# Fitting a helical minibinder to FrmR

A helical surface that mixes leucines, isoleucines and a phenylalanine with charged glutamates and arginines poses a double problem. A binder must cover the greasy side chains closely while leaving the charges with water or a suitable partner. Here that surface belongs to FrmR, a transcriptional repressor from Pseudomonadota, and a 68-residue minibinder meets it with two helices.

Target sequence: MPSTPEEKKKVLTRVRRIRGQIDALERSLEGDAECRAILQQIAAVRGAANGLMAEVLESHIRERLTEMTATAAKSANPLTTLLNWFEPILNS

Starting binder: DFLFHITVAILRIAKKARAEGASRIYLKIILALLKRLRERLKERSEPRAKELLKKVKKAIREVEEDLS

The predicted pose of the binder on its target:
Amino acid sequence: MPSTPEEKKKVLTRVRRIRGQIDALERSLEGDAECRAILQQIAAVRGAANGLMAEVLESHIRERLTEMTATAAKSANPLTTLLNWFEPILNS
Amino acid sequence: DFLFHITVAILRIAKKARAEGASRIYLKIILALLKRLRERLKERSEPRAKELLKKVKKAIREVEEDLS
């Protein structure tokens, strides 16, 4: 999850752009847009959603790494903690 | 299935950490993640997995060199 105001703004900006793309797609479907144009708009939305997911995932992993580095400096085994966090995701 | 997305994210994080001179502890954690991703990617047969495996192997060598 984005944990800083700046990272949250970046994620929300991407969400708002996707919303605009969906609105444009809705207008195209209400009109007489050709199938090819509709498919191109859908592909653009899919690409934007993948970009949003990549942004959120990178931000989350970076935050966890920073937290675990600080914890490791104090007492915990950072490798075990981090791997336990990722193993469900990697095995799912 | 987030394996490929996680791999790309960790490769980007590793590149930035090396460029910024991250702490040895931070780099060691990244290295452990990269090695786990390497083993998971070896289990996959998709062309994308083979592509990412090459990038992960290169990243492992680079981080190990930084830590040596």

All structures and changes in binding here are computed, and none has been checked by experiment. Each step makes one or more replacements in the template, the best design so far.

## 1. Y to E at position 26

Binder Y26, in helix 2, rests against target L65. Does replacing it with glutamate cost any predicted binding?

Prediction: Yes, binding weakens, and Y26 stays. The variant has no reliable modelled placement, but a charge is plausibly a poor neighbour for leucine.

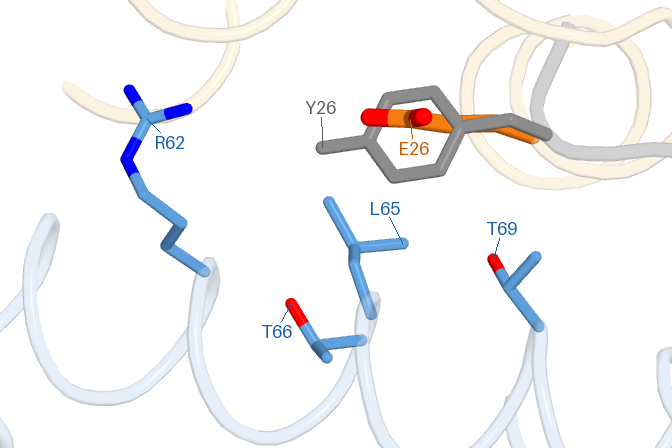
Y to E at position 26, with the old side chain gray, the new one orange, and target R62, L65, T66 and T69 blue. Each close-up shows one of several predicted models, with close polar atoms joined by dashes; the discussion ignores those that don't recur across predictions.

## 2. Y to H at position 26

Histidine puts a smaller ring in place of the tyrosine lying on target L65. Is this variant expected to bind worse than the template?

Prediction: Yes, worse, so the template stands. Its contacts are uncertain, though the result suggests that a ring alone is not enough.

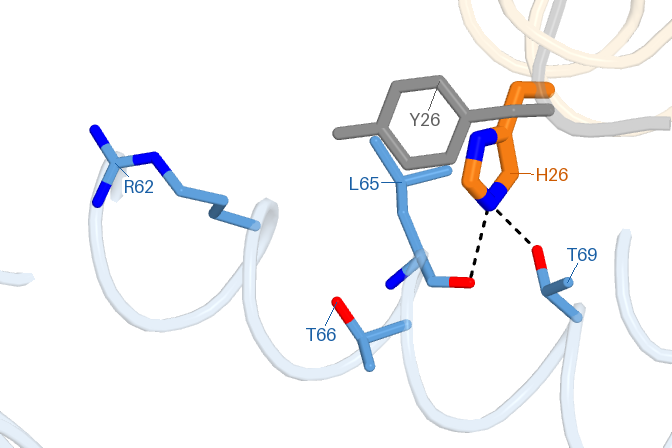
Y to H at position 26, beside target R62, L65, T66 and T69.

## 3. I to F at position 30 and R to H at position 40

In binder helix 2, I30 grazes target L65, and R40 only just reaches target E87, L90 and N91. Does the double replacement lose predicted affinity?

Prediction: Yes, affinity falls, and neither change is kept. With two replacements and no dependable model of the complex, the loss cannot be assigned to either.

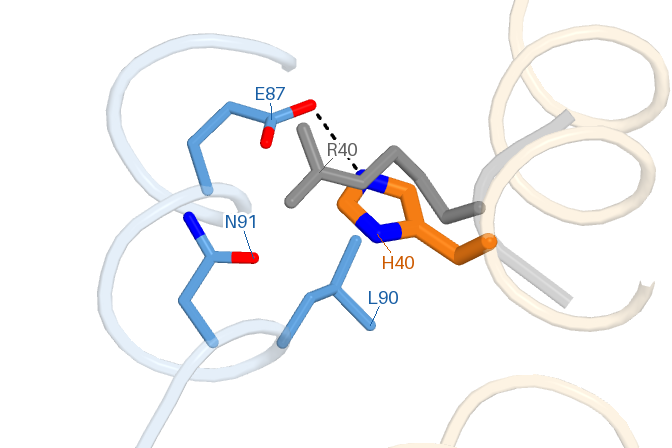
R to H at position 40, near target E87, L90 and N91.

## 4. R to K at position 36

Binder R36 lies against target L83 and forms a salt bridge with target E87. How does the lysine variant's modelled binding compare with the template's?

Prediction: It binds about as well, and R36 is retained. Lysine keeps both contacts and also touches target L90. Either flexible, positive side chain seems to serve.

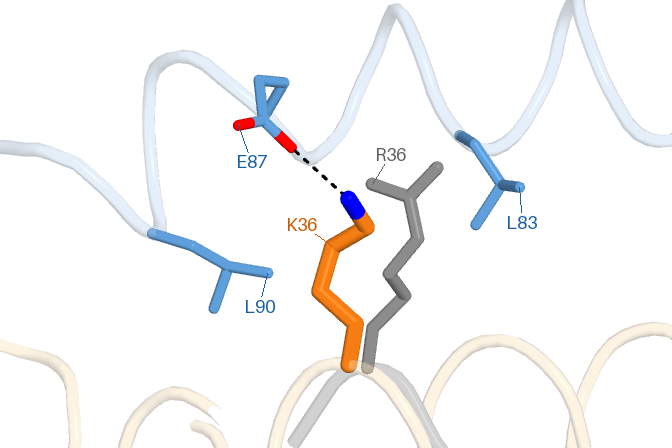
R to K at position 36, with target L83, E87 and L90.

## 5. Y to L at position 26

Leucine offers target L65 a purely aliphatic neighbour in place of the binder's tyrosine. Is this expected to damage the interface?

Prediction: Yes, binding likely suffers, and tyrosine remains. This variant cannot be placed with confidence either. Since glutamate, histidine and leucine all fall short, tyrosine's size and broad ring may matter more than greasiness alone.

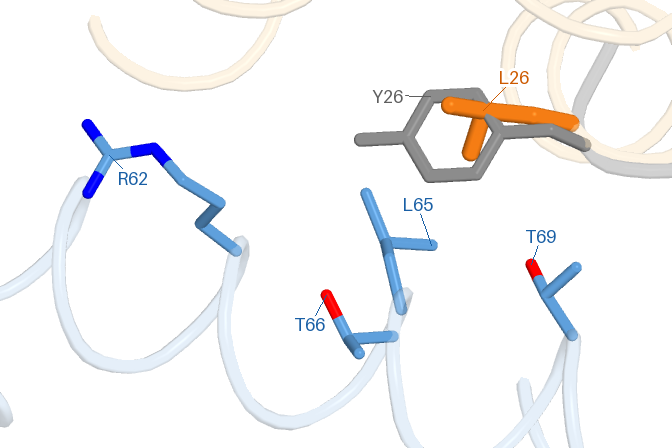
Y to L at position 26, beside target R62, L65, T66 and T69.

## 6. I to L at position 29

Binder I29, in helix 2, sits against target L65 and L82. Does switching to its isomer cost any predicted binding?

Prediction: No, it gains a great deal, and this variant becomes the template. L29 keeps both partners and adds target M68. Elsewhere, binder F2, H5 and I10 pick up target S92, N50 and F86 respectively, while binder I13 leaves target L65 and binder A32 leaves target L79. Leucine branches farther from the backbone, which may let the helices seat better.

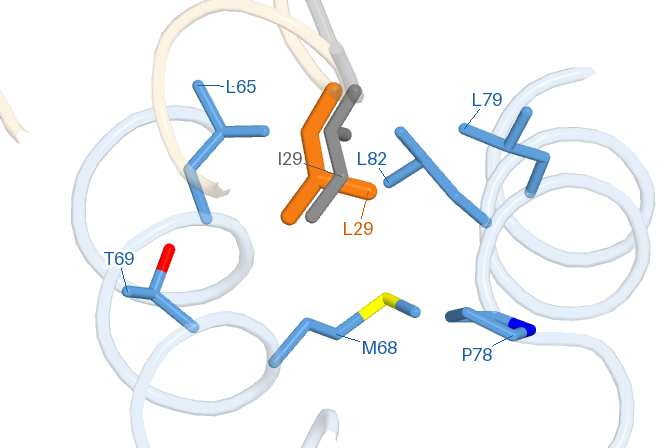
I to L at position 29, among target L65, M68, P78 and L82.

## 7. A to Y at position 9

Binder A9, in helix 1, tucks against target L57 and E58. Is the tyrosine variant predicted to bind worse than the template?

Prediction: Yes, far worse, and A9 stays. No trustworthy bound arrangement emerges. The helices probably approach too closely here to admit a ring.

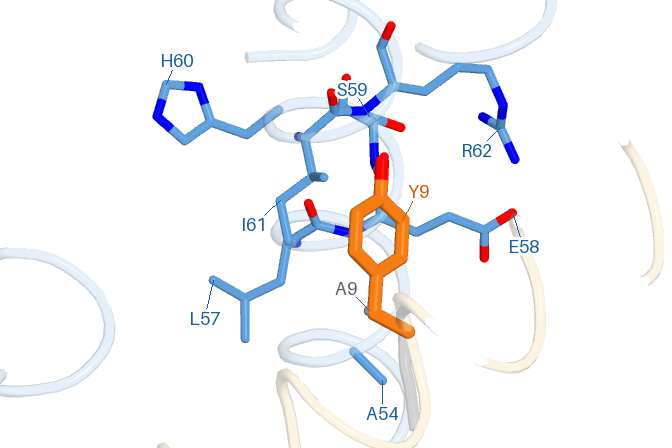
A to Y at position 9, laid onto the template's pose, near target A54, L57, E58 and I61.

## 8. H to P at position 5 and I to V at position 10

Binder H5 touches target N50 and M53, while binder I10 touches target I61 and F86. Does replacing both lose predicted affinity?

Prediction: No, affinity rises, and both replacements enter the template. P5 meets target M53, A54 and L57, whereas V10 only brushes the old partners of I10. Binder V8 gains target A54, and binder I13 regains target L65. Proline is often tolerated in a helix's first turn, and smaller side chains may allow a closer approach, but neither change can take the credit alone.

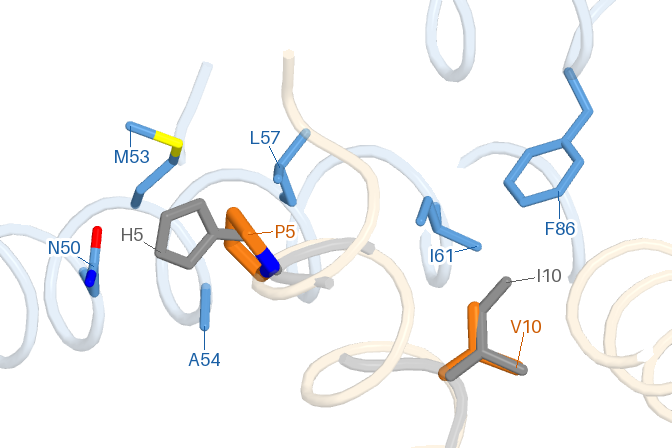
H to P at position 5 and I to V at position 10, with target N50, M53, A54, L57, I61 and F86.

## 9. F to H at position 2

F2, in the binder's opening loop, touches target M53 and S92 and shares a backbone hydrogen bond with the latter. How is the histidine variant expected to bind by comparison?

Prediction: Much as the template does, so F2 stays. Histidine touches the same residues without the hydrogen bond, suggesting that neither that bond nor the phenyl ring is essential.

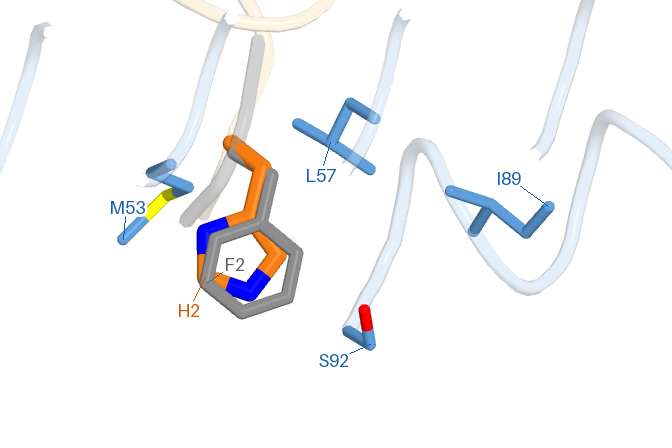
F to H at position 2, near target M53, L57, I89 and S92.

## 10. L to I at position 29

Binder L29 now nestles among target L65, M68, P78 and L82. Would returning to isoleucine damage the modelled interface?

Prediction: Yes, binding likely suffers badly, and L29 is kept. Isoleucine loses target P78 but holds the other partners. A new salt bridge from binder K16 to target E58 and a contact from binder A32 to target L79 do not compensate. Together with step 6, this points to side-chain shape as the cause.

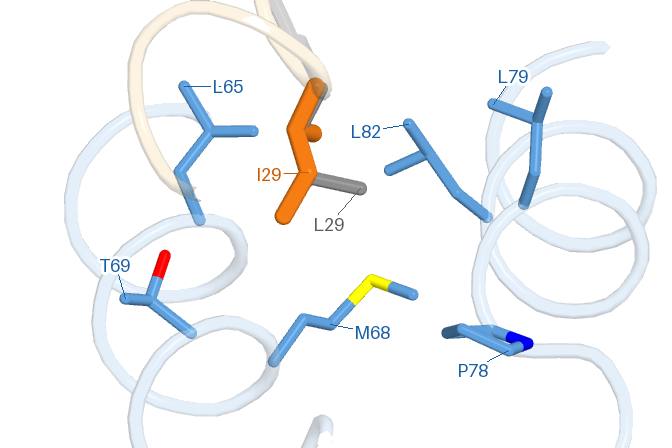
L to I at position 29, among target L65, M68, P78 and L82.

## 11. A to W at position 9

Tryptophan puts a double ring where the binder's alanine meets target L57 and E58. Does this cost any predicted binding?

Prediction: Yes, a great deal, and the template is unchanged. The complex cannot be modelled with confidence. As with tyrosine, crowding is the likely reason.

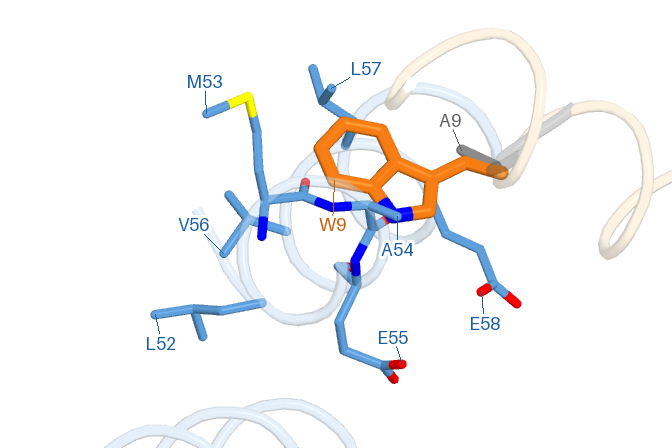
A to W at position 9, laid onto the template's pose, near target M53, A54, L57 and E58.

## 12. P to W at position 5 and L to I at position 33

Binder P5 contacts target M53, A54 and L57, and binder L33 contacts target L65, L82 and F86. Is the double variant expected to bind worse?

Prediction: Yes, worse, so both changes are dropped. W5 touches target N50 and M53, and I33 loses target L65. Binder V8 leaves target A54, while binder R12 loses its salt bridge to target E55 and moves away from the like charge of target R14. Either the added bulk or the altered branching could be responsible.

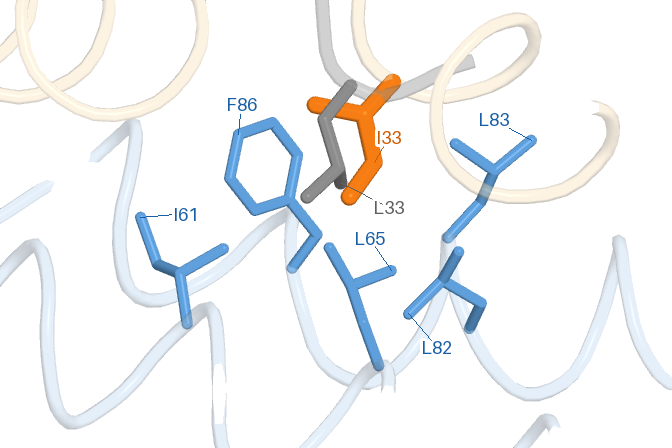
L to I at position 33, with target I61, L65, L82 and F86.

## 13. L to R at position 29

Arginine brings a charge to the spot where binder L29 meets target L65, M68, P78 and L82. Does the variant lose predicted affinity?

Prediction: Yes, affinity drops, and leucine stays. R29 lies against target M68 and L82 and hydrogen bonds to target T69 and the M68 backbone. Binder K16 pairs with target E58 but nears target K10, and binder I13, I25 and Y26 lose packing. The polar bonds probably cannot repay the cost of putting a charge in a greasy patch.

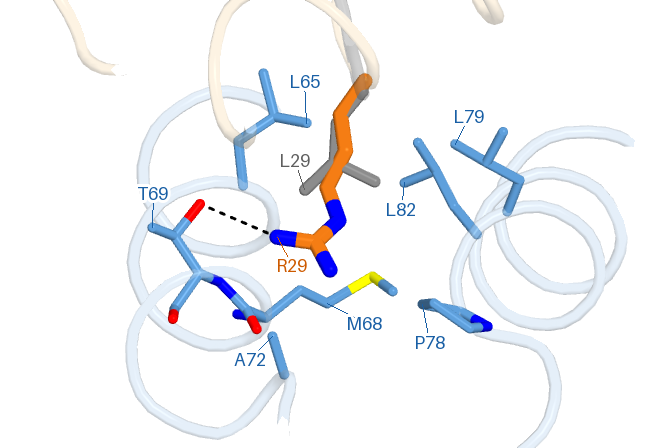
L to R at position 29, among target L65, M68, T69 and L82.

## 14. R to K at position 40

In this template, binder R40 leans on target L90 and hydrogen bonds to target N91. How does predicted binding compare with lysine there?

Prediction: It is about the same, and R40 remains. Lysine scarcely reaches either residue, so these contacts at the edge appear to contribute little.

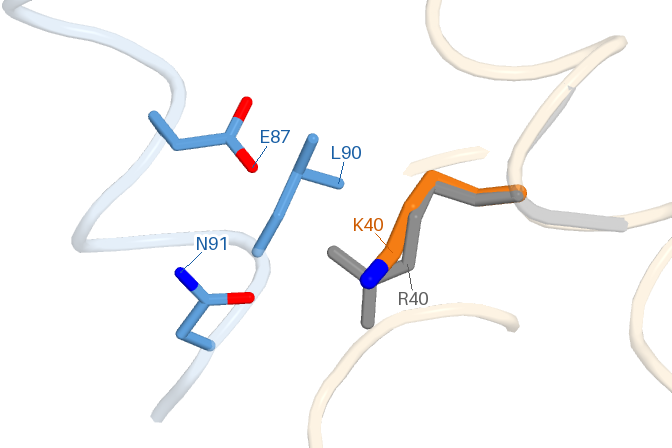
R to K at position 40, near target E87, L90 and N91.

## 15. I to A at position 6

Binder I6, in helix 1, presses against target L57, F86, I89 and L90. Would trimming it to alanine damage the modelled interface?

Prediction: No, binding likely benefits, and A6 joins the template. Alanine only skims target L57, I61 and L90, but binder V10 now settles against target I61 and F86, and binder L37 against target L90. Isoleucine may have been propping the surfaces apart.

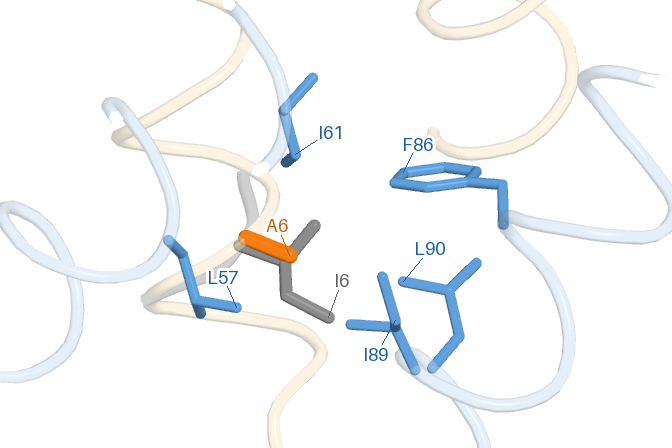
I to A at position 6, with target L57, I61, F86, I89 and L90.

## 16. D to M at position 1

Binder D1 makes a backbone hydrogen bond with target S92. Does methionine cost any predicted binding?

Prediction: No, binding holds, and the template keeps D1. M1 hardly meets target S92, and binder L29 loses touch with target P78. The terminus seems tolerant, and that P78 contact alone is unlikely to explain leucine's advantage.

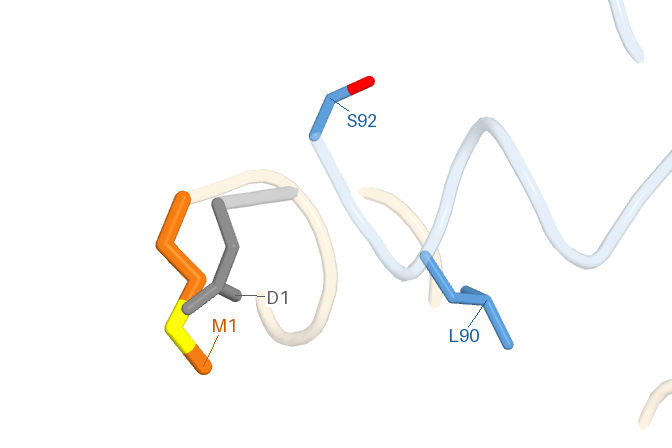
D to M at position 1, near target L90 and S92.

## 17. L to V at position 3 and K to Y at position 16

Binder L3 grazes target L90, while binder K16 sits near the like charge of target R62. Is the double variant predicted to bind worse than the template?

Prediction: No, they are comparable, and neither change is carried forward. V3 rests on target L90, and Y16 just brushes target E58 and R62. Binder D1 gains target N91, and binder A6 takes over from V10 against target F86. Removing the repulsion brings no evident gain, although the two replacements could offset each other.

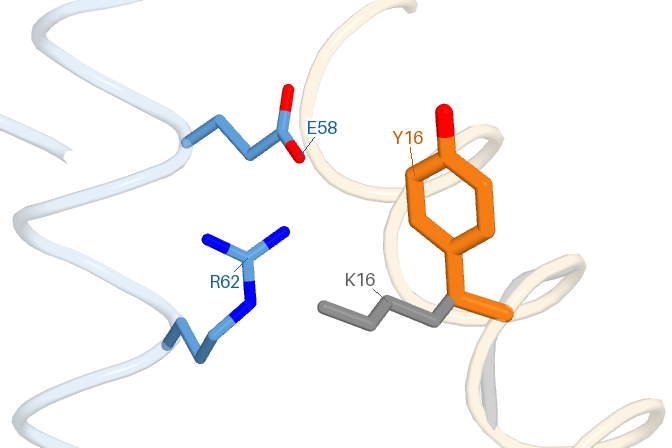
K to Y at position 16, beside target E58 and R62.

## The resulting design

The best design is the template from step 15, with P5, A6, V10 and L29 in place of the starting residues. It is predicted to bind far better than the start, and its interface is modelled with confidence.

Final binder: DFLFPATVAVLRIAKKARAEGASRIYLKLILALLKRLRERLKERSEPRAKELLKKVKKAIREVEEDLS

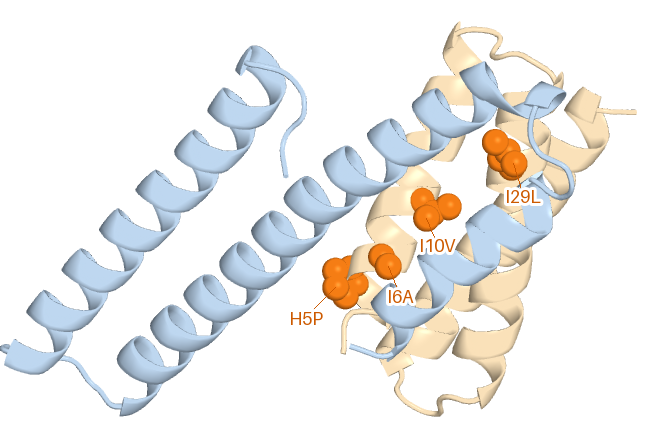
The final complex, with the target pale blue, the binder pale orange, and side chains that differ from the start as orange spheres.

## What FrmR wants from a binder

On binder helix 2, the predictions favor nonpolar side chains of the proper shape. Leucine at position 29, against target L65, M68 and L82, does far better than isoleucine and better than arginine. Tyrosine at position 26 is preferred to glutamate, histidine or leucine. Binder L33 and L37 extend the modelled packing to target F86 and L90, though neither is varied alone.

On binder helix 1, they favor small side chains facing the target's surface around L57, I61 and F86. Alanine suits positions 6 and 9, and P5 and V10 are supported as a pair. Binder I13 continues the contact toward target L65.

Around this core, the models pair binder R12 with target E55 and E58, and binder R36 and R40 with target E87. Lysine does about as well at position 36 or 40, and the opening loop tolerates the replacements tried. Above all, the predictions advise against large rings at position 9, and against isoleucine or a charged arginine at position 29.